Biochemist: A tryptophan sits on a strand of our target, a Bacillota protein annotated as large polyvalent protein associated domain-containing. A nanobody faces it, and both chains are numbered sequentially.

Target: MKSTIVQSNSFEANRFKTISDFKDCMRWHGEVEFEWNGKNYSITHPDKISISEANKQETEKLCSTADEALEYKVGDDRLRDVITQVTVWSRTI

Starting nanobody: DVQLQESGGGLVQAGGSLRLSCAASGSTLSDYNTGWWRQAPGKEREFVARISTFGRTELADSVKGRFTISIDSAENTLALQMNRLKPEDTAVYYCFAFRGVEYWGQGTQVTVSS

Here is the predicted structure of the unmutated complex.
């Protein structure tokens, strides 16, 4: 484990530590803004889970479940494979 | 729409300090994810520092301990305090805001002479 002290107001405190943590966030309709490999993404809950790349509405995918959202491609990666490593700007839950 | 305007750049000797400011209009900056990126000639734009909508902060390793980022809610400005400047900090510094949509300022030049 790295010895760096992580303050409660750091971006590390926002990170999804497990896939289950992300699924809980989606269950309670948490909104998320995150960054992966220099690109920003937004997750909202209009009726379904909506996930898209910033400024690119055409990349929007509407997902009925968190498991579907986890298959979304962020660049060449499935969100499921990287969700615990993305930089989370903000999440409401 | 959000409009961002940087100021405070200039020429400074190594070891010196500068304070960059980014004034926003069209929205309240504390409602946005905000930050500073920089780009030196011939290099890609790189992350310097950022603040999330809930006040969480991050600085690039190369500037930790030297730079501080803050928001002044009363003035609706984002600031970057840059201390112990080095020639490698020379770049155009860009203000950034993100909430669903990304907004960038036009940039302000910082030049650090040895």
């Amino acid at each position: 484990m790295k010895s760096t002290i992580v303050q409660s107001n750091s971006f590390e405190a926002n990170r999804f530590k497990t896939i289950s943590d992300f699924k809980d966030c989606m269950r309670w309709h948490g909104e998320v803004e995150f960054e992966w490999n220099g690109k920003n993404y937004s997750i909202t809950h209009p009726d379904k889970i909506s996930i898209s790349e910033a400024n690119k509405q055409e990349t929007e995918k509407l997902c009925s479940t968190a498991d579907e959202a986890l298959e979304y491609k962020v660049g060449d990666d499935r969100l499921r494979d990287v969700i615990t490593q993305v930089t989370v700007w903000s999440r409401t839950i | 729409d959000v409009q961002l305007q940087e100021s405070g750049g200039g020429l400074v000797q190594a070891g010196g300090s500068l304070r960059l400011s980014c004034a926003a209009s069209g929205s309240t900056l504390s409602d946005y994810n905000t930050g500073w990126w920089r780009q030196a000639p011939g290099k890609e734009r790189e992350f310097v520092a950022r603040i999330s909508t809930f006040g969480r902060t991050e600085l690039a390793d190369s500037v930790k301990g030297r730079f501080t980022i803050s928001i002044d809610s009363a003035e609706n400005t984002l600031a970057l305090q840059m201390n112990r400047l080095k020639p490698e900090d020379t770049a155009v510094y860009y203000c950034f805001a993100f909430r669903g949509v990304e907004y960038w300022g036009q940039g302000t030049q910082v030049t650090v002479s040895s």

Structural biologist: That is the target's Trp89. Every structure and binding effect we discuss is computed, not observed. Each round edits the template, our best design so far.

Biochemist: In the binder, CDR2's Phe54 rests against target Ser90, while CDR3's Glu102 hydrogen-bonds to target Asn40 and Asn55 and touches Ala54. Is F54D/E102S harmful or helpful?

Structural biologist: Helpful, the predictions say, so this becomes the template. Asp54 hydrogen-bonds to target Asn14, and Ser102 keeps only the backbone bond to Asn55. Binder Ser52 loses contact with Trp89. Smaller polar residues may suit these edges, but neither edit can take sole credit.

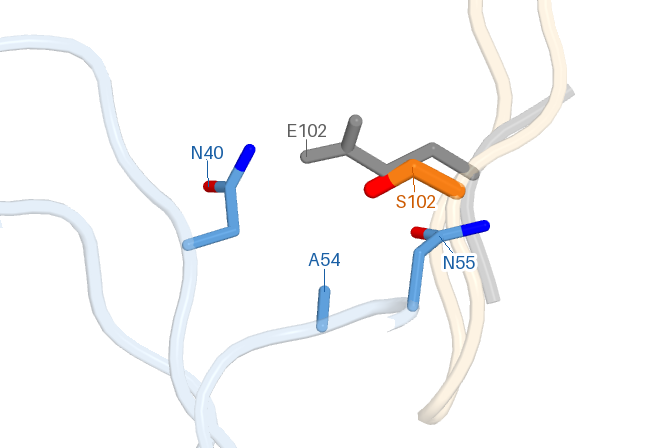
E102S beside Asn40, Ala54 and Asn55, with the old side chain gray, the new one orange and target residues blue. Dashes in these pictures mark polar contacts in a single prediction; the description keeps to bonds found in a majority of the models.

Biochemist: The binder's Phe96, in CDR3, leans on Trp89. Would F96W be preferred over the template?

Structural biologist: No, the template is predicted to bind far better. The variant finds no reliable pose; the larger ring probably crowds Trp89.

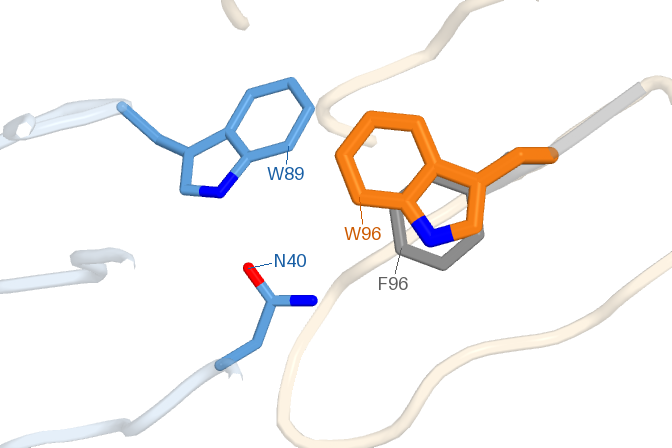
F96W overlaid on the template's pose, near target Asn40 and Trp89.

Biochemist: Phe98, also in CDR3, contacts target Glu33, Asn40, Ala54 and Trp89. Gain, loss or no change from F98G?

Structural biologist: A large predicted loss, with no convincing complex. Removing the ring presumably leaves a gap among those four residues.

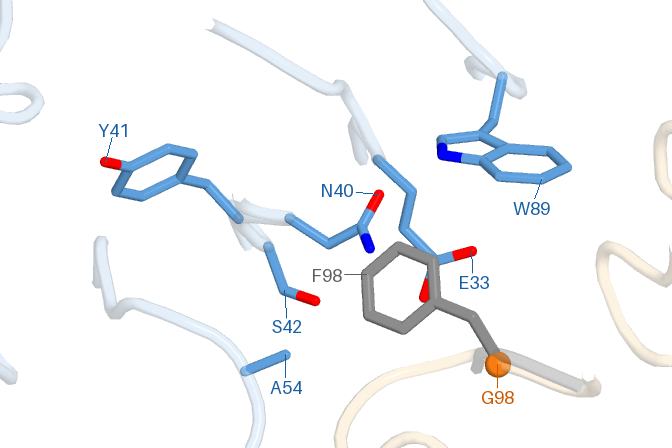
F98G on the template's pose, amid target Glu33, Asn40, Ala54 and Trp89.

Biochemist: CDR2's Ser52 touches target Phe11. Does S52F bind less or more avidly?

Structural biologist: Far less avidly in the model, which cannot place it confidently. There is probably no room for another ring between Phe11 and Trp89.

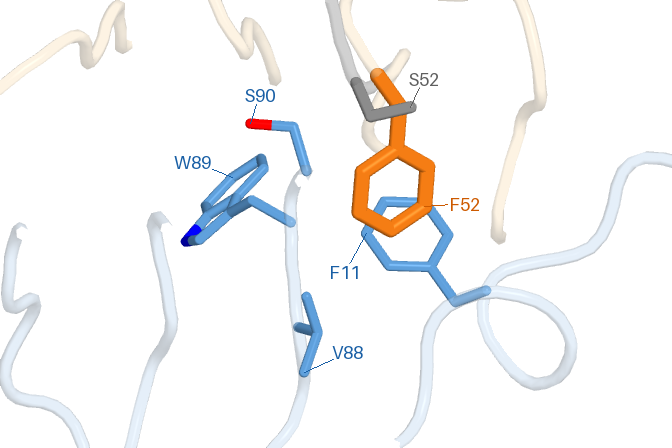
S52F superimposed on the template's pose, by target Phe11 and Trp89.

Biochemist: F98W/S102T alters that four-contact ring and the serine bonded to target Asn55. A better or a worse binder?

Structural biologist: Much worse, by prediction, and its placement is uncertain. Tryptophan may be too bulky, though the threonine could contribute.

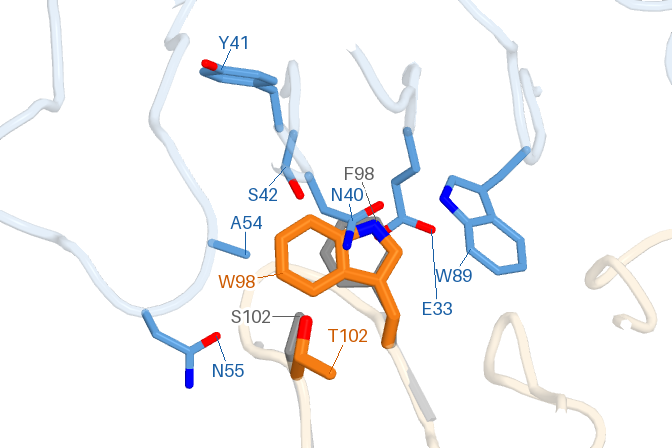
F98W/S102T on the template's pose, near target Asn40, Asn55 and Trp89.

Biochemist: D54M/F98Y replaces the binder's link to target Asn14 and its ring beside Trp89. Is affinity enhanced?

Structural biologist: No, predicted affinity drops sharply, and no dependable pose emerges. Methionine cannot replicate aspartate's hydrogen bond, and tyrosine's hydroxyl needs space; either might matter.

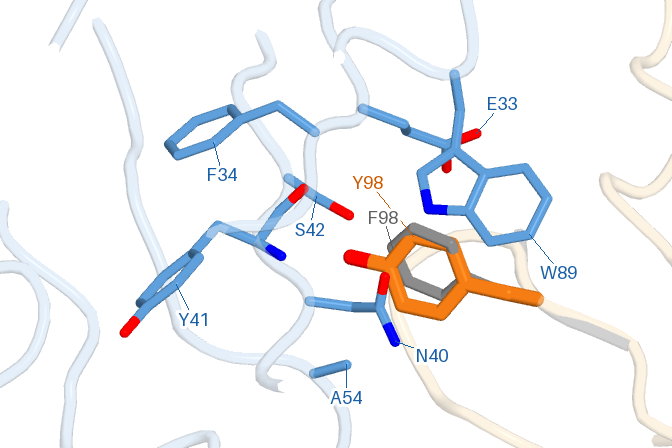
F98Y overlaid on the template's pose, among target Glu33, Tyr41, Ser42 and Trp89.

Biochemist: CDR2's Thr57 only grazes target Asn9, Ser10 and Phe11, whereas Phe98 has its four partners. Is T57E/F98L harmful or helpful?

Structural biologist: Very harmful, as computed. Glu57 makes a backbone hydrogen bond with Asn9, but Leu98 retains only Asn40 and Trp89, and binder Asn33 loses its bond to target Glu33. Leucine may underfill the site.

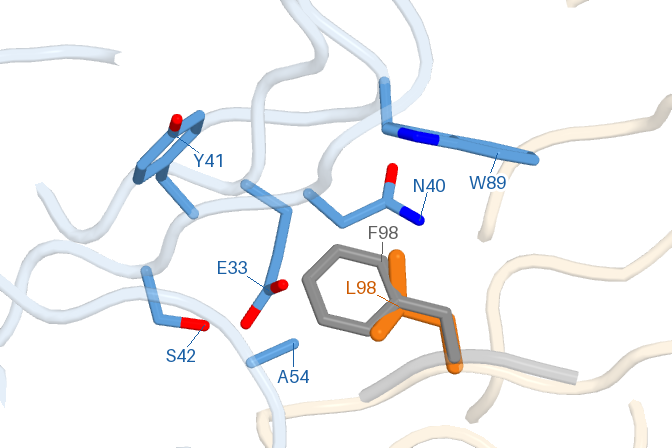
F98L with target Glu33, Asn40, Ala54 and Trp89.

Biochemist: Binder Asp54 bonds to Asn14, and CDR3's Gly100 bonds through its backbone to target Glu33. Would D54F/G100Y be preferred?

Structural biologist: No, the predictions strongly favor the template, leaving this variant without a trustworthy pose. The starting design accommodates Phe54, so I suspect tyrosine crowds the loop's approach to Glu33.

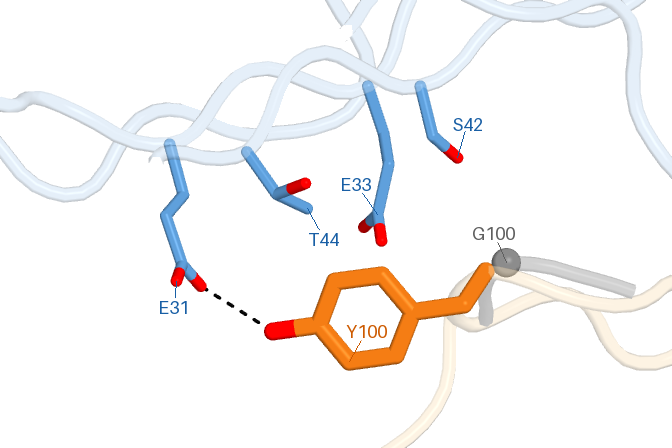
G100Y near target Glu31, Glu33, Ser42 and Thr44.

Biochemist: Back to the binder's Phe98 and its four contacts. Gain, loss or no change from F98V?

Structural biologist: A heavy modelled loss. Valine reaches only Trp89, and binder Asn33 again lets go of target Glu33. With just one edit here, hydrophobicity alone looks insufficient; the ring's reach seems to matter.

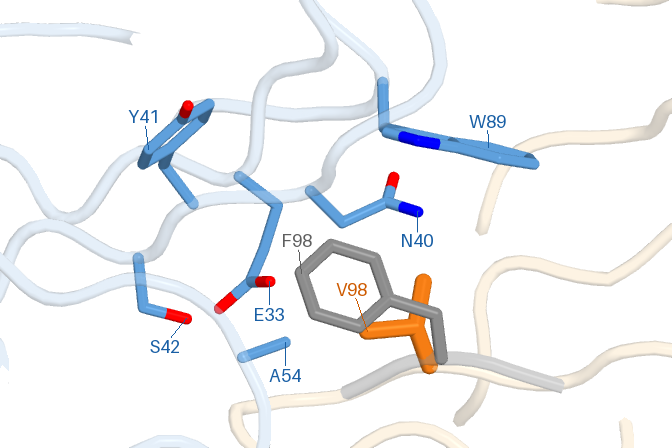
F98V among target Glu33, Asn40, Ala54 and Trp89.

Biochemist: F98L/G100V changes two CDR3 residues that contact target Glu33. Less or more avid?

Structural biologist: Far less avid, by prediction, with no settled pose. Leucine is smaller than the ring, and valine may restrict a backbone shape that glycine allows.

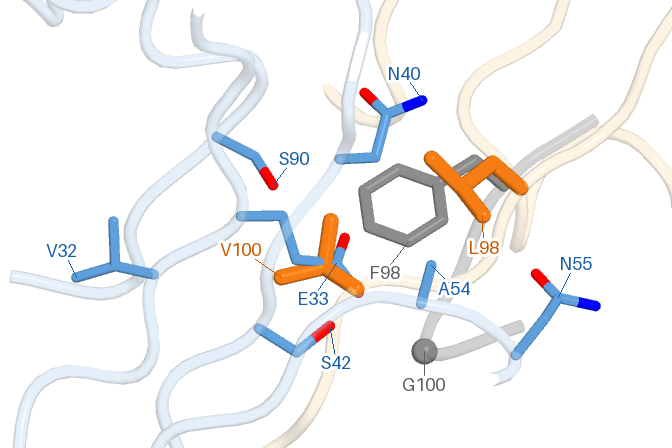
F98L/G100V on the template's pose, near target Glu33, Asn40 and Ala54.

Biochemist: CDR1's Asn33 bonds to target Glu33 and touches Trp89. CDR2's Arg50 lies against target Phe11 and Trp89 and forms a salt bridge with Glu35. Does N33V/R50K make a better or worse binder?

Structural biologist: A far worse one, computationally, with no credible docking. Valine's side chain cannot hydrogen-bond, and lysine keeps the charge but lacks arginine's flat guanidinium group. Either could be responsible.

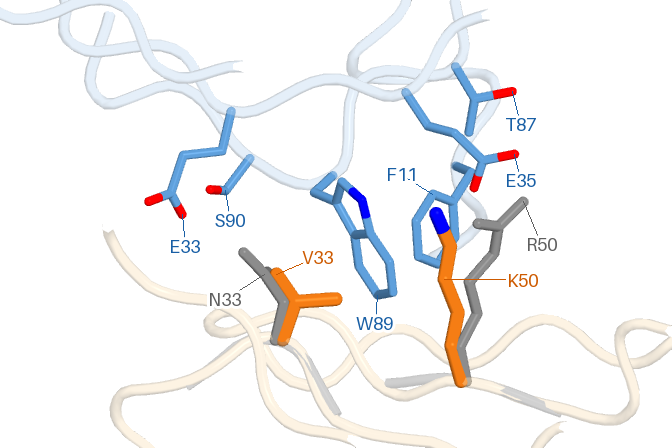
N33V/R50K overlaid on the template's pose, by target Phe11, Glu33, Glu35 and Trp89.

Biochemist: CDR2's Arg56 lies along target Asn9, Ser10 and Phe11, bonding to the backbone of Ser8 and Ser10. Phe98 sits by Trp89. Does R56K/F98Y enhance affinity?

Structural biologist: No, it is predicted to be greatly diminished. Tyr98 keeps the ring's contacts and adds hydrogen bonds to target Ser42 and the Tyr41 backbone. Lys56 still lies along the loop and touches Asn14, but forms neither backbone bond. That loss may outweigh the additions, or tyrosine may itself be costly.

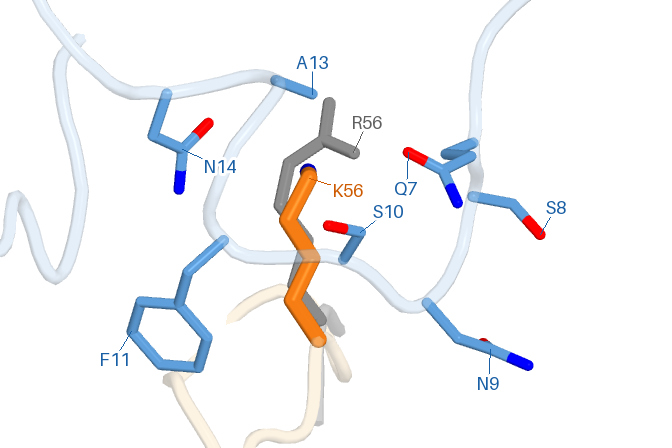
R56K beside target Ser8, Asn9, Ser10, Phe11 and Asn14.

Biochemist: CDR1's Thr34 just brushes Trp89, as Thr57 does the target's Asn9 to Phe11 stretch. Is T34S/T57V harmful or helpful?

Structural biologist: Harmful in the predictions, though less severely. Both contacts remain marginal, and binder Asp54 loses its bond to Asn14. The contacts offer little explanation.

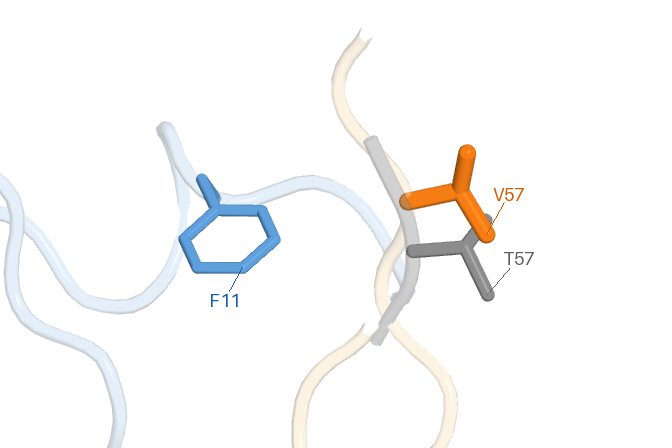
T57V near target Phe11.

Biochemist: N33L/D54F replaces the binder residues that bond to target Glu33 and Asn14. Would it be preferred?

Structural biologist: No, the template is expected to bind much better, and the variant's pose is unresolved. Neither new side chain can form those bonds, which may be why.

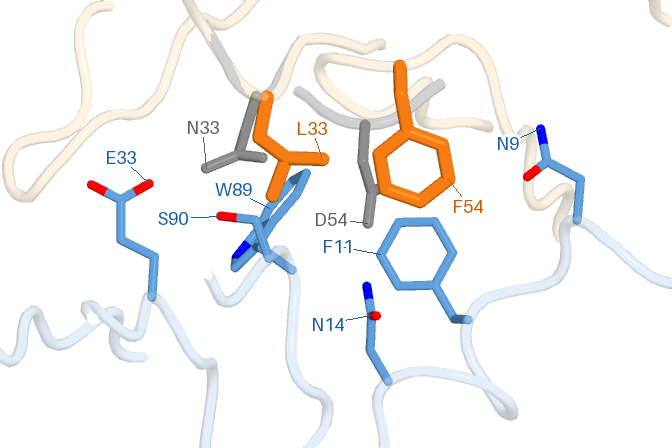
N33L/D54F on the template's pose, near target Asn14, Glu33 and Trp89.

Biochemist: Binder Phe98 adjoins target Glu33 and Trp89, and Ser102 bonds to Asn55. Gain, loss or no change from F98D/S102E?

Structural biologist: A steep computed loss, without a reliable complex. Aspartate removes the ring and probably repels Glu33, although the return to Glu102 may also cost something.

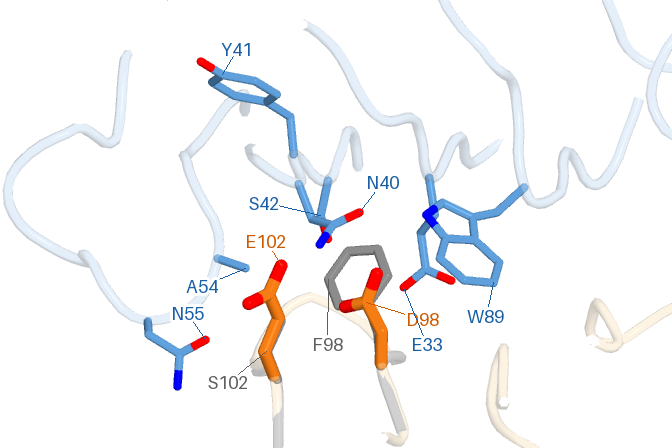
F98D/S102E overlaid on the template's pose, near target Glu33, Asn55 and Trp89.

Biochemist: Binder Arg50 pairs with target Glu35 beside Phe11 and Trp89. Is R50L less or more avid?

Structural biologist: Much less avid, as modelled, and it cannot be placed with confidence. Leucine could offer hydrophobic contact but no salt bridge. Charge and arginine's shape may both count.

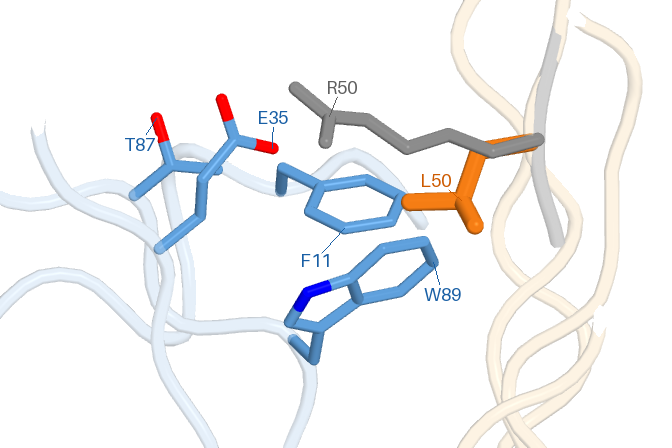
R50L on the template's pose, by target Phe11, Glu35, Thr87 and Trp89.

Biochemist: N33A/S102E changes the binder's partners for target Glu33 and Asn55. Better or worse binder?

Structural biologist: Predicted to be far worse, with an uncertain pose. The starting design docks with Glu102, so losing the bond to Glu33 is the likelier cause.

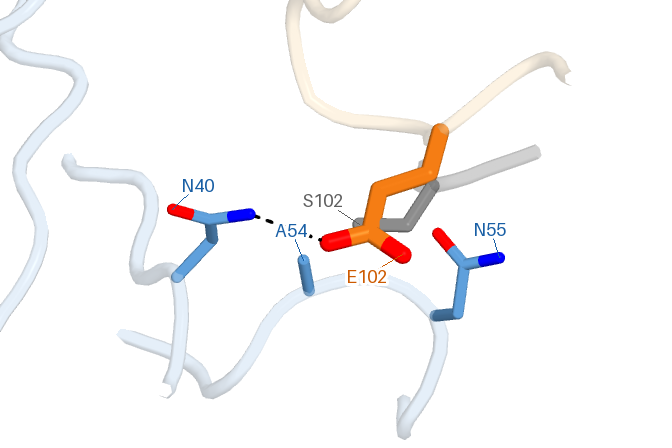
S102E beside target Asn40, Ala54 and Asn55.

Biochemist: Binder Asn33 bonds to target Glu33 and touches Trp89. Does N33H enhance affinity?

Structural biologist: Yes, predicted affinity is enhanced, and the edit joins the template. His33 keeps both contacts, perhaps fitting Trp89 better with its ring. Binder Ser102 gains a bond to Asn40, and framework Trp37 shifts from Trp89 to target Gly38. Meanwhile, Asp54 loses its bond to Asn14, and Arg56 its bond to Ser8.

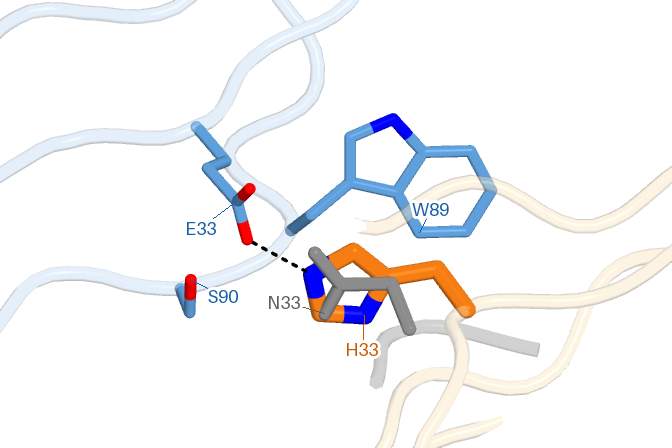
N33H with target Glu33, Trp89 and Ser90.

Biochemist: Which design comes out best?

Structural biologist: The one carrying N33H/F54D/E102S. It has a confidently modelled interface and is predicted to bind far better than the starting nanobody.

Final nanobody: DVQLQESGGGLVQAGGSLRLSCAASGSTLSDYHTGWWRQAPGKEREFVARISTDGRTELADSVKGRFTISIDSAENTLALQMNRLKPEDTAVYYCFAFRGVSYWGQGTQVTVSS

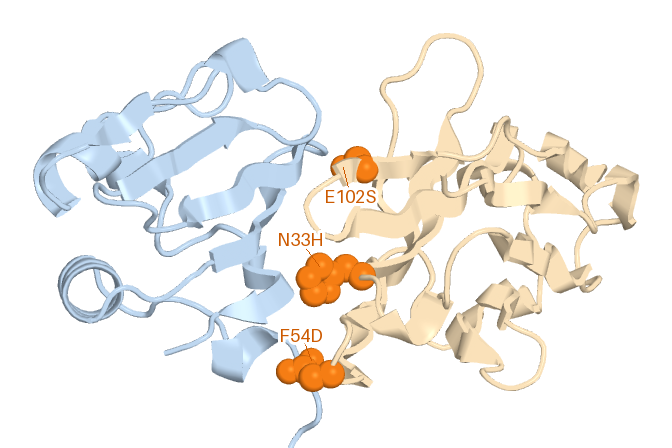
The final complex, with the target pale blue, the binder pale orange and the changed side chains as orange spheres.

Biochemist: So what does this target want from a binder?

Structural biologist: The predictions favor surrounding Trp89 with binder His33, Arg50, Phe96 and Phe98. Position 33 seems to need a hydrogen-bond donor for target Glu33, and position 50 a long cation for Glu35. At 96 and 98, phenylalanine beats every replacement tried.

They also favor keeping binder Ser52 small and, less certainly because the evidence comes from paired edits, retaining Gly100 against target Glu33 and Arg56 along the Ser10 loop. Asp54 and Ser102 are supported as a pair. Avoid extra bulk near Trp89, shrinking or charging the binder's Phe98, and nonpolar replacements for the partners of the two target glutamates.